# A two-helix minibinder for an archaeal N-alpha-acetyltransferase

The starting design is a 66-residue minibinder that lays two helices against its target, an archaeal N-alpha-acetyltransferase. All structures and binding outcomes here are computed, not measured.

Starting binder: MTEKEIWLKVTLEDLARQRNRQLQRFPEITAKLSKEAAEKLGERVAKELGEYFSRRLKEVLERSRS

Target: MQRLEKDKQLRIIYRNATLDDLTQVMNINRVCLPENYTYSFFHSLLMEYPKAFWVAEHEGKVVGYVMCRIERILSKIDPLRIRKAGHIVSVAMLPEYRRRGIGFELMRRTVDSLREVYNCDEAYLEVRVSNEPAINLYKKLGFAIVSVQKSYYVDGEDAYVMARRLKHQGAA

Predicted complex (target, then binder):
Amino acid sequence: MQRLEKDKQLRIIYRNATLDDLTQVMNINRVCLPENYTYSFFHSLLMEYPKAFWVAEHEGKVVGYVMCRIERILSKIDPLRIRKAGHIVSVAMLPEYRRRGIGFELMRRTVDSLREVYNCDEAYLEVRVSNEPAINLYKKLGFAIVSVQKSYYVDGEDAYVMARRLKHQGAA
Amino acid sequence: MTEKEIWLKVTLEDLARQRNRQLQRFPEITAKLSKEAAEKLGERVAKELGEYFSRRLKEVLERSRS
């Protein structure tokens, strides 16, 4: 068996997005999330940070994505420090593909790219405080809640800011 | 608008939003610092983030002209 064990019921291909994927990515964004970005914004982040834009594909169909931006920020973890951060801007998975480990694998590959390709010091994201499944997924990936942004979403819901260090101290 | 012009506009707008988000965070972070510590952080922010945003602006403009 040459397939990933978590995906033994489904054959999922994980890869970086291309321009040809953007229509499907936008459709997933519209179906799954109230935070709807323009084509031009998706296009800009794909052009700028292609190795941090991941899709999950099943039988030629994009079924999930992660889109990122690289930033220099006052750290979410150590606010007196200026850090290179991978900002995970948008994550979505079609409902029929959820809770099958696909979201975890997409995020794991994204985090690895932020560390290895873009040399980020940390990764961070915002998540609705009510979104327990996503929060639990991010905790499994080593993210921790570091602050709350009040009324962050258009409907007035708060966001947790979750962040993770990406660099280890050396052997010391 | 050409593809390059759209890319330029969207990219510069996003860069400006990134800068503005950090400026908005600065008062919250410094509220609990001494005046001296806040001034030192402000000098680092101005230097490091200012140099970063200047470099990114130059890179975006150069790419738009190629």

Binder helix 1 runs from the target's S40 and F41, past its strand residues R69 to L74, to its loop at P79. Helix 2 returns by way of the target's L80, I82 and R72 and forms salt bridges with target E48.

Mutations always refer to the binder. Each step is compared with the working design, the best so far, which changes only when mutations are kept.

## Helix 1 and its target neighbours

Does Q22M/I29V make the binder stick better? No, predicted binding is far worse. Binder Q22 rests on target I73 and hydrogen-bonds to the L74 backbone, while binder I29 covers target L74 and P79. The variant cannot be placed reliably. Methionine lacks glutamine's amide and valine is shorter than isoleucine, so either mutation could loosen the fit.

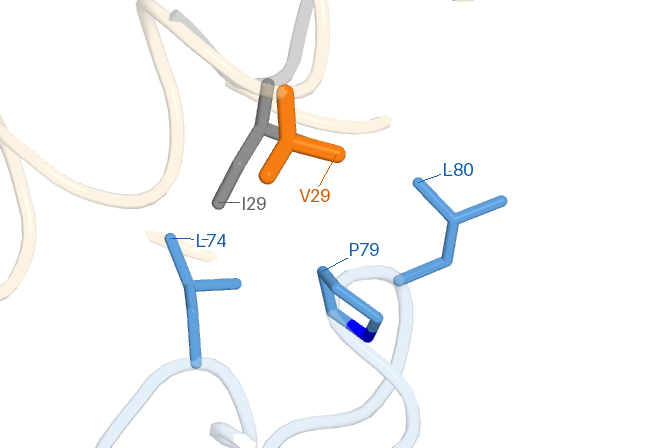
I29V overlaid on the earlier pose near target L74, P79 and L80, with the old side chain gray, the new one orange and target residues blue. In every panel, a dashed line is a polar contact in that particular model; the description keeps to bonds found in a majority of the models.

What happens to binding with I29Y/R56K? It is predicted to fall sharply, leaving the binder's position uncertain. Tyrosine may be too bulky for isoleucine's place on target L74 and P79. Lysine keeps the charge of binder R56 but may not reproduce its salt bridge to target E48.

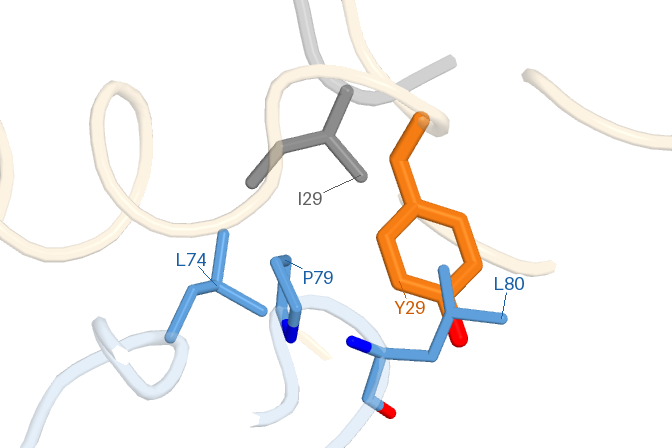
I29Y overlaid on the earlier pose near target L74, P79 and L80.

Would Q18D/Q22N bind any differently? Yes, far more weakly in the prediction. Binder Q18 lies against target R69 and E71, and binder Q22 reaches the target backbone. No dependable complex emerges with the shorter side chains. Aspartate may repel target E71, and asparagine may fit the strand less well.

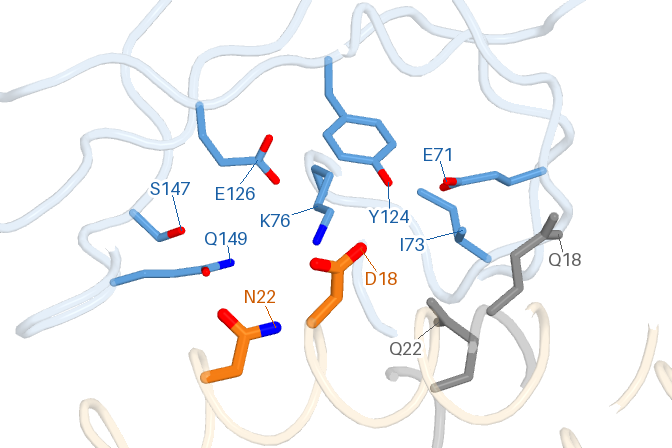
Q18D/Q22N overlaid on the earlier pose near target E71, I73 and K76.

Does Q22N/R25W improve the hold? No, modelled binding is much worse. Binder N22 keeps the hydrogen bond to target L74 but loses the packing on I73. Binder R25 lies on target L74 and hydrogen-bonds to the L74 and S75 backbone, whereas tryptophan only grazes target S147 and Q149. Both losses plausibly contribute.

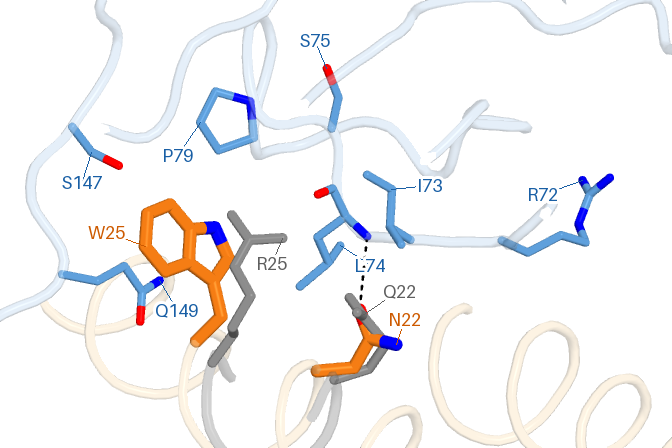
Q22N/R25W with target I73, L74, S75, S147 and Q149.

How does W7Y/T30S affect binding? Predicted binding drops steeply, with no clear binding arrangement. Binder W7 only brushes target M47 and E48, and binder T30 has no lasting target contact, so the contacts do not explain a loss this large.

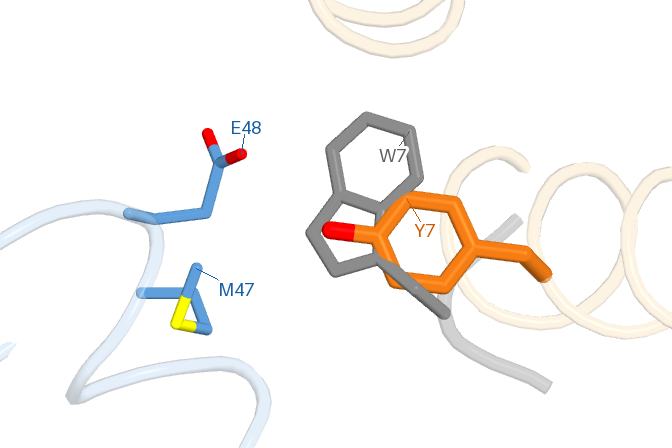
W7Y overlaid on the earlier pose near target M47 and E48.

## Both helices across the target surface

Would V45T/V60I change binding? Yes, it is predicted to be stronger, and both mutations enter the working design. Binder V45 sits on target L74, while the similarly shaped but more polar threonine meets target I82. Binder position 60 has no steady target contact before or after. Neither mutation can be credited alone.

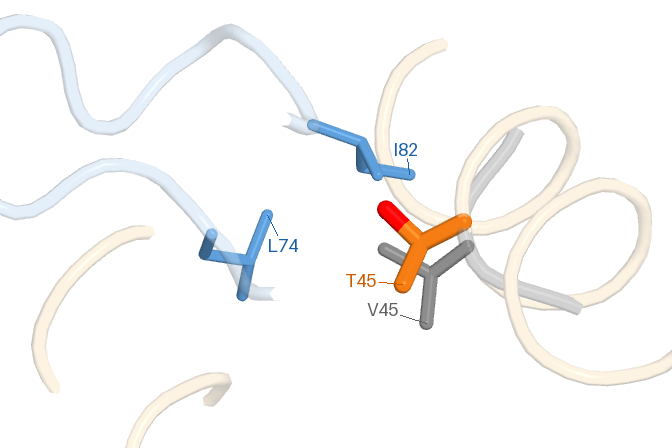
V45T with target L74 and I82.

Does R17V/Y52N make the binder stick better? No, computed binding is far worse and the placement is unresolved. Binder R17 only skims target F41, but binder Y52 lies against target R72. An aromatic ring offers arginine a broad surface that asparagine probably cannot replace. Valine may also weaken helix 1.

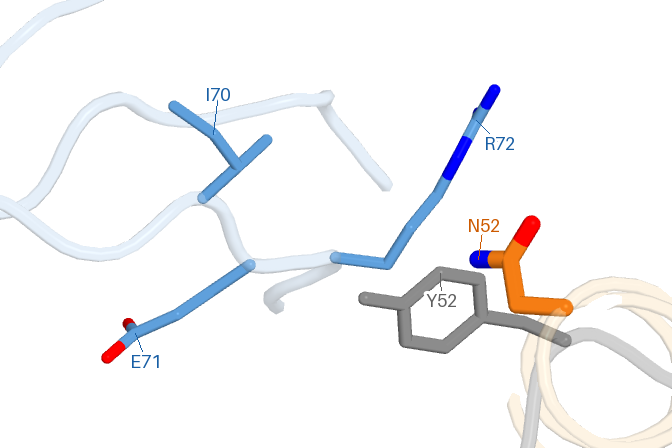
Y52N overlaid on the earlier pose near target I70, E71 and R72.

What happens with R44N/R63K? Binding is expected to decline greatly. Binder R44 hydrogen-bonds to the target's L80 backbone, despite sitting near positive target R81. Binder R63 bonds to the target's M47 backbone and pairs with target E48. The new contacts are uncertain, but both replacements have less reach and fewer hydrogen-bond donors.

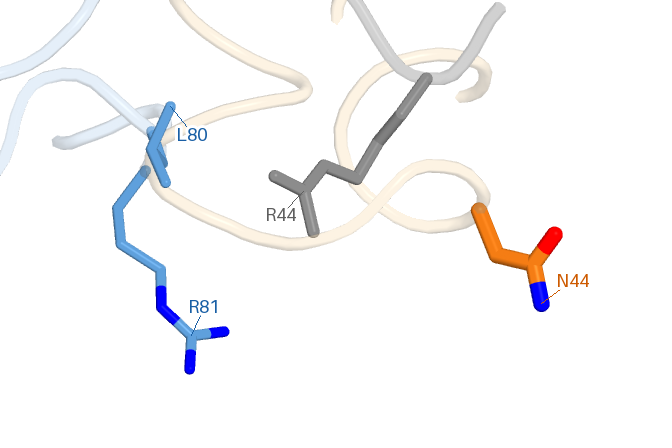
R44N overlaid on the earlier pose near target L80 and R81.

Would R17A/L41Y bind differently? Yes, much more weakly as modelled, and without a trustworthy pose. Binder R17 has little contact with target F41 to lose, while binder L41 nestles against target L80. A larger ring with a polar tip may suit that leucine pairing poorly.

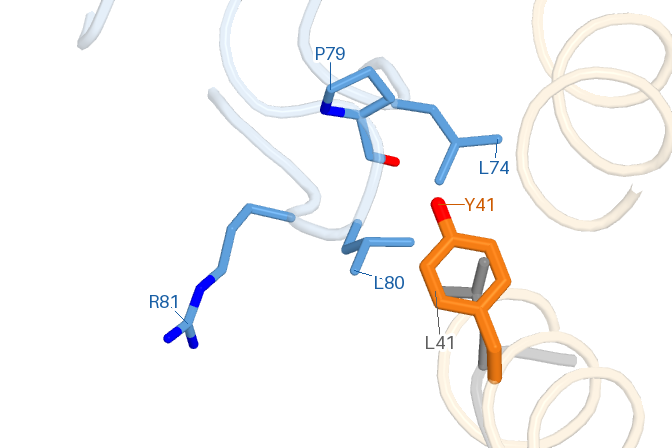
L41Y overlaid on the earlier pose near target L74, P79, L80 and R81.

Does F26Y/E48R help binding? No, the prediction is far worse. Binder F26 lightly touches target L74, and binder E48 leans on target I82. The variant has no settled placement, so the cause is unclear. The added hydroxyl may be awkward near leucine, or the new positive charge unwelcome on an arginine-rich stretch of the target.

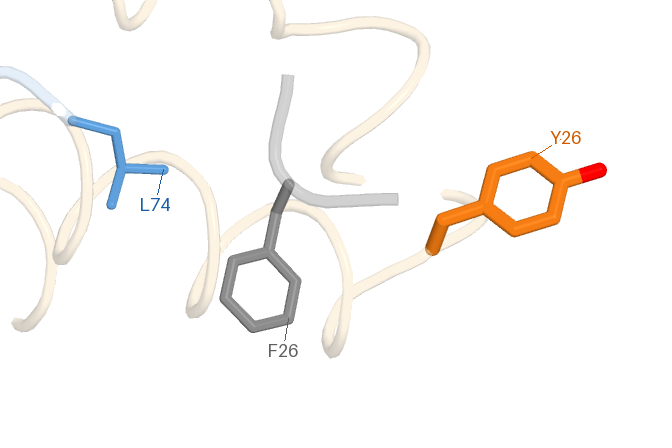
F26Y overlaid on the earlier pose near target L74.

What does D14K/E48D do to binding? Predicted binding falls a long way, and no reliable complex forms. Binder D14 touches target F41 and forms a salt bridge with target R69, which lysine would probably repel. Shortening binder E48 may also cost its packing against target I82.

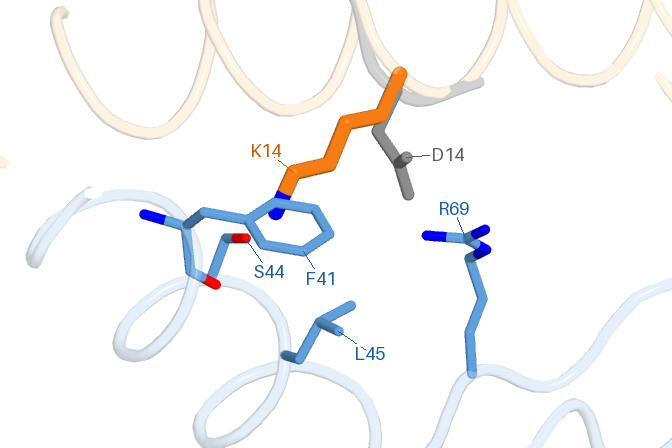
D14K overlaid on the earlier pose near target F41, S44, L45 and R69.

## The contact face and its surroundings

Would T30A/T45V alter binding? Yes, it strengthens predicted binding, and both mutations are kept. Binder position 45 returns to valine and shifts from target I82 back to L74, a natural hydrophobic partner. Position 30 still lacks a steady contact, though alanine may stabilize its helix. Since paired steps gain with opposite mutations at position 45, neither valine nor threonine is shown to be superior.

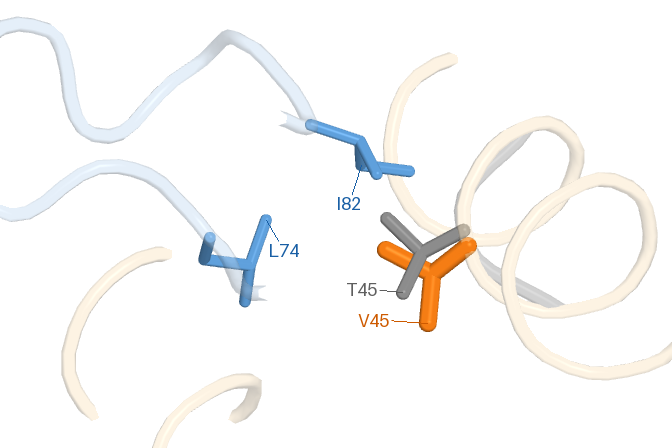
T45V with target L74 and I82.

Does L8A/P27G make the binder stick better? Yes, computed binding improves, and both mutations carry forward. Neither position holds a target contact before or after, and binder Q18 even loses its packing on target R69, so contacts do not explain the gain. Removing proline may ease strain in helix 1.

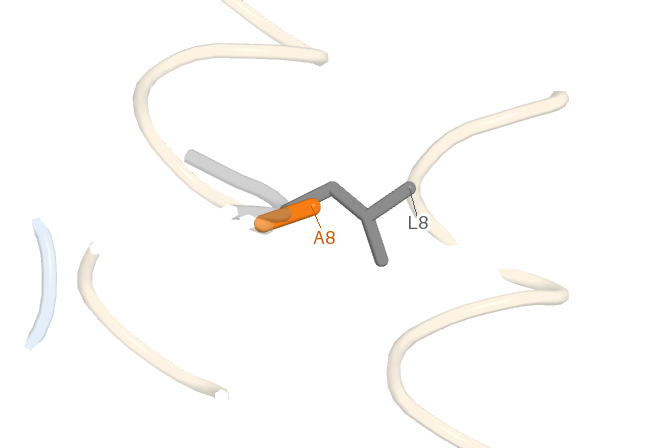
L8A, with no target residue close enough to draw.

What happens to binding with Q22N/R44K? It is predicted to weaken greatly, and the pose becomes doubtful. Binder Q22 rests on target I73, and binder Q22 and R44 hydrogen-bond to the target backbone at L74 and L80, respectively. Such bonds depend on distance and direction, so even conservative mutations may disturb them.

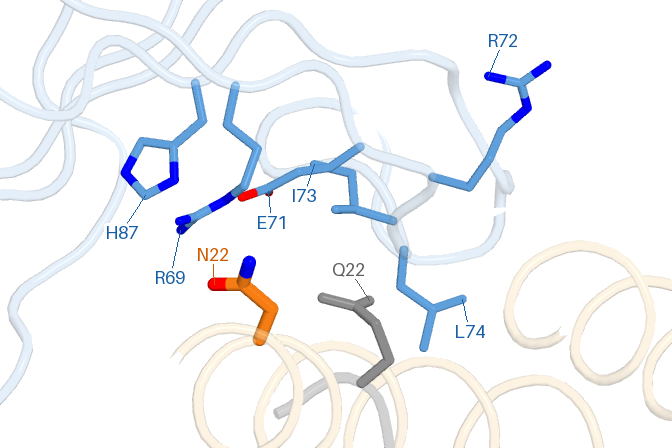
Q22N overlaid on the earlier pose near target R72, I73 and L74.

Would W7H/R25L bind any differently? Yes, far more weakly by prediction, with no well-defined placement. In the working design, binder W7 now rests on target S44, and histidine would offer less surface. Leucine removes binder R25's charge from near target K76, but its side chain cannot hydrogen-bond to the target's L74 and S75 backbone.

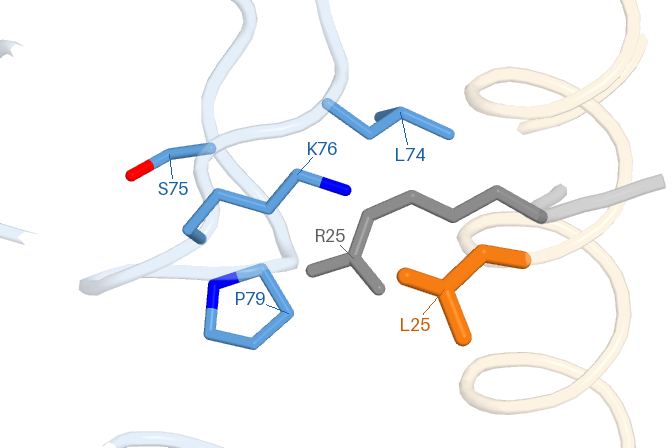
R25L overlaid on the earlier pose near target L74, S75, K76 and P79.

## Around target R72

Does L49M/R63V improve binding? No, predicted binding stays about the same, and the working design is unchanged. Binder L49 contacts target R72 and I82, while flexible methionine meets target I73, L74 and I82. Binder V63 loses the salt bridge to target E48. The effects may cancel, or both may be small.

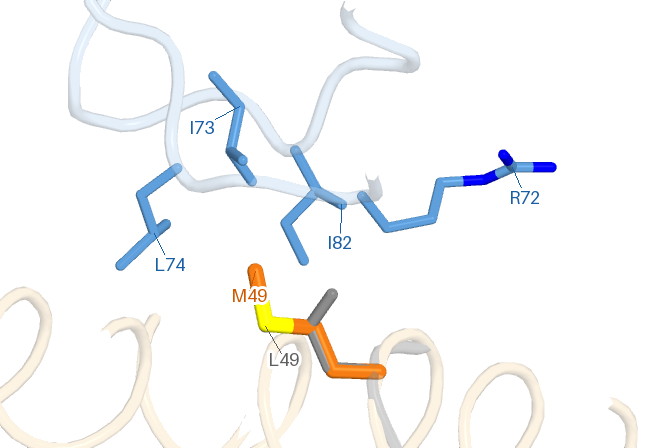
L49M with target R72, I73, L74 and I82.

How does binding respond to Q18D/Y52W? It drops sharply in the prediction. Tryptophan retains tyrosine's contact with target R72. Binder Q18 only brushes target R69, I70 and E71, but aspartate puts a negative charge beside that glutamate. Repulsion is a plausible cause, although the larger ring could contribute.

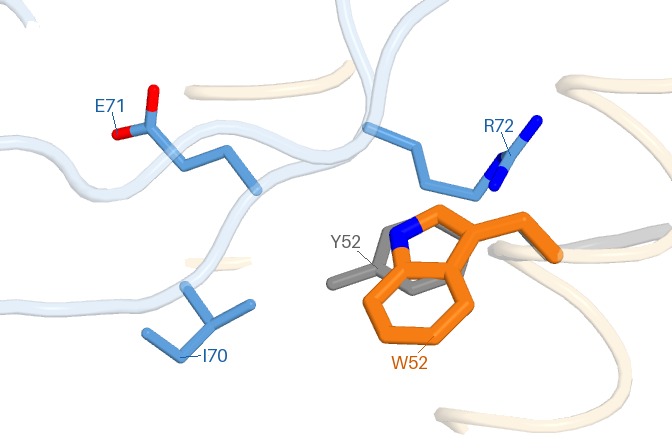
Y52W with target I70, E71 and R72.

## What this target wants

The best design carries L8A/P27G/T30A/V60I and is predicted to bind far better than the start.

Its sequence: MTEKEIWAKVTLEDLARQRNRQLQRFGEIAAKLSKEAAEKLGERVAKELGEYFSRRLKEILERSRS

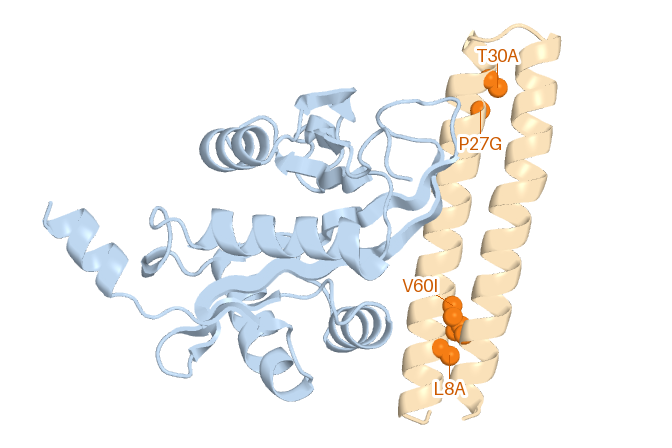
The whole complex, with the target pale blue, the binder pale orange and side chains that differ from the start as orange spheres.

None of these mutated positions steadily touches the target, so the gain may come through the binder's shape or stability. Because mutations come in pairs, preferences at single positions remain inferences.

The predictions favor keeping long hydrogen-bonding side chains at binder Q22, R25 and R44 to reach the target backbone at L74, S75 and L80. They favor aliphatic binder residues I29, L33, L41 and V45 over target L74, P79 and L80, with threonine tolerated at 45. Along the strands, they favor an acidic binder D14 for target R69, an aromatic binder Y52 for target R72, and binder E48 plus leucine or methionine at 49 for target I82. Binder W7 and V10 cover the target helix at S40 to S44, while binder R56 and R63 pair with target E48, though R63 appears replaceable alongside L49M.

The predictions argue against shortening the side chains that reach the target backbone, putting bulky rings at binder 25, 29 or 41, and introducing like charges at binder 14 beside target R69 or binder 18 beside target E71.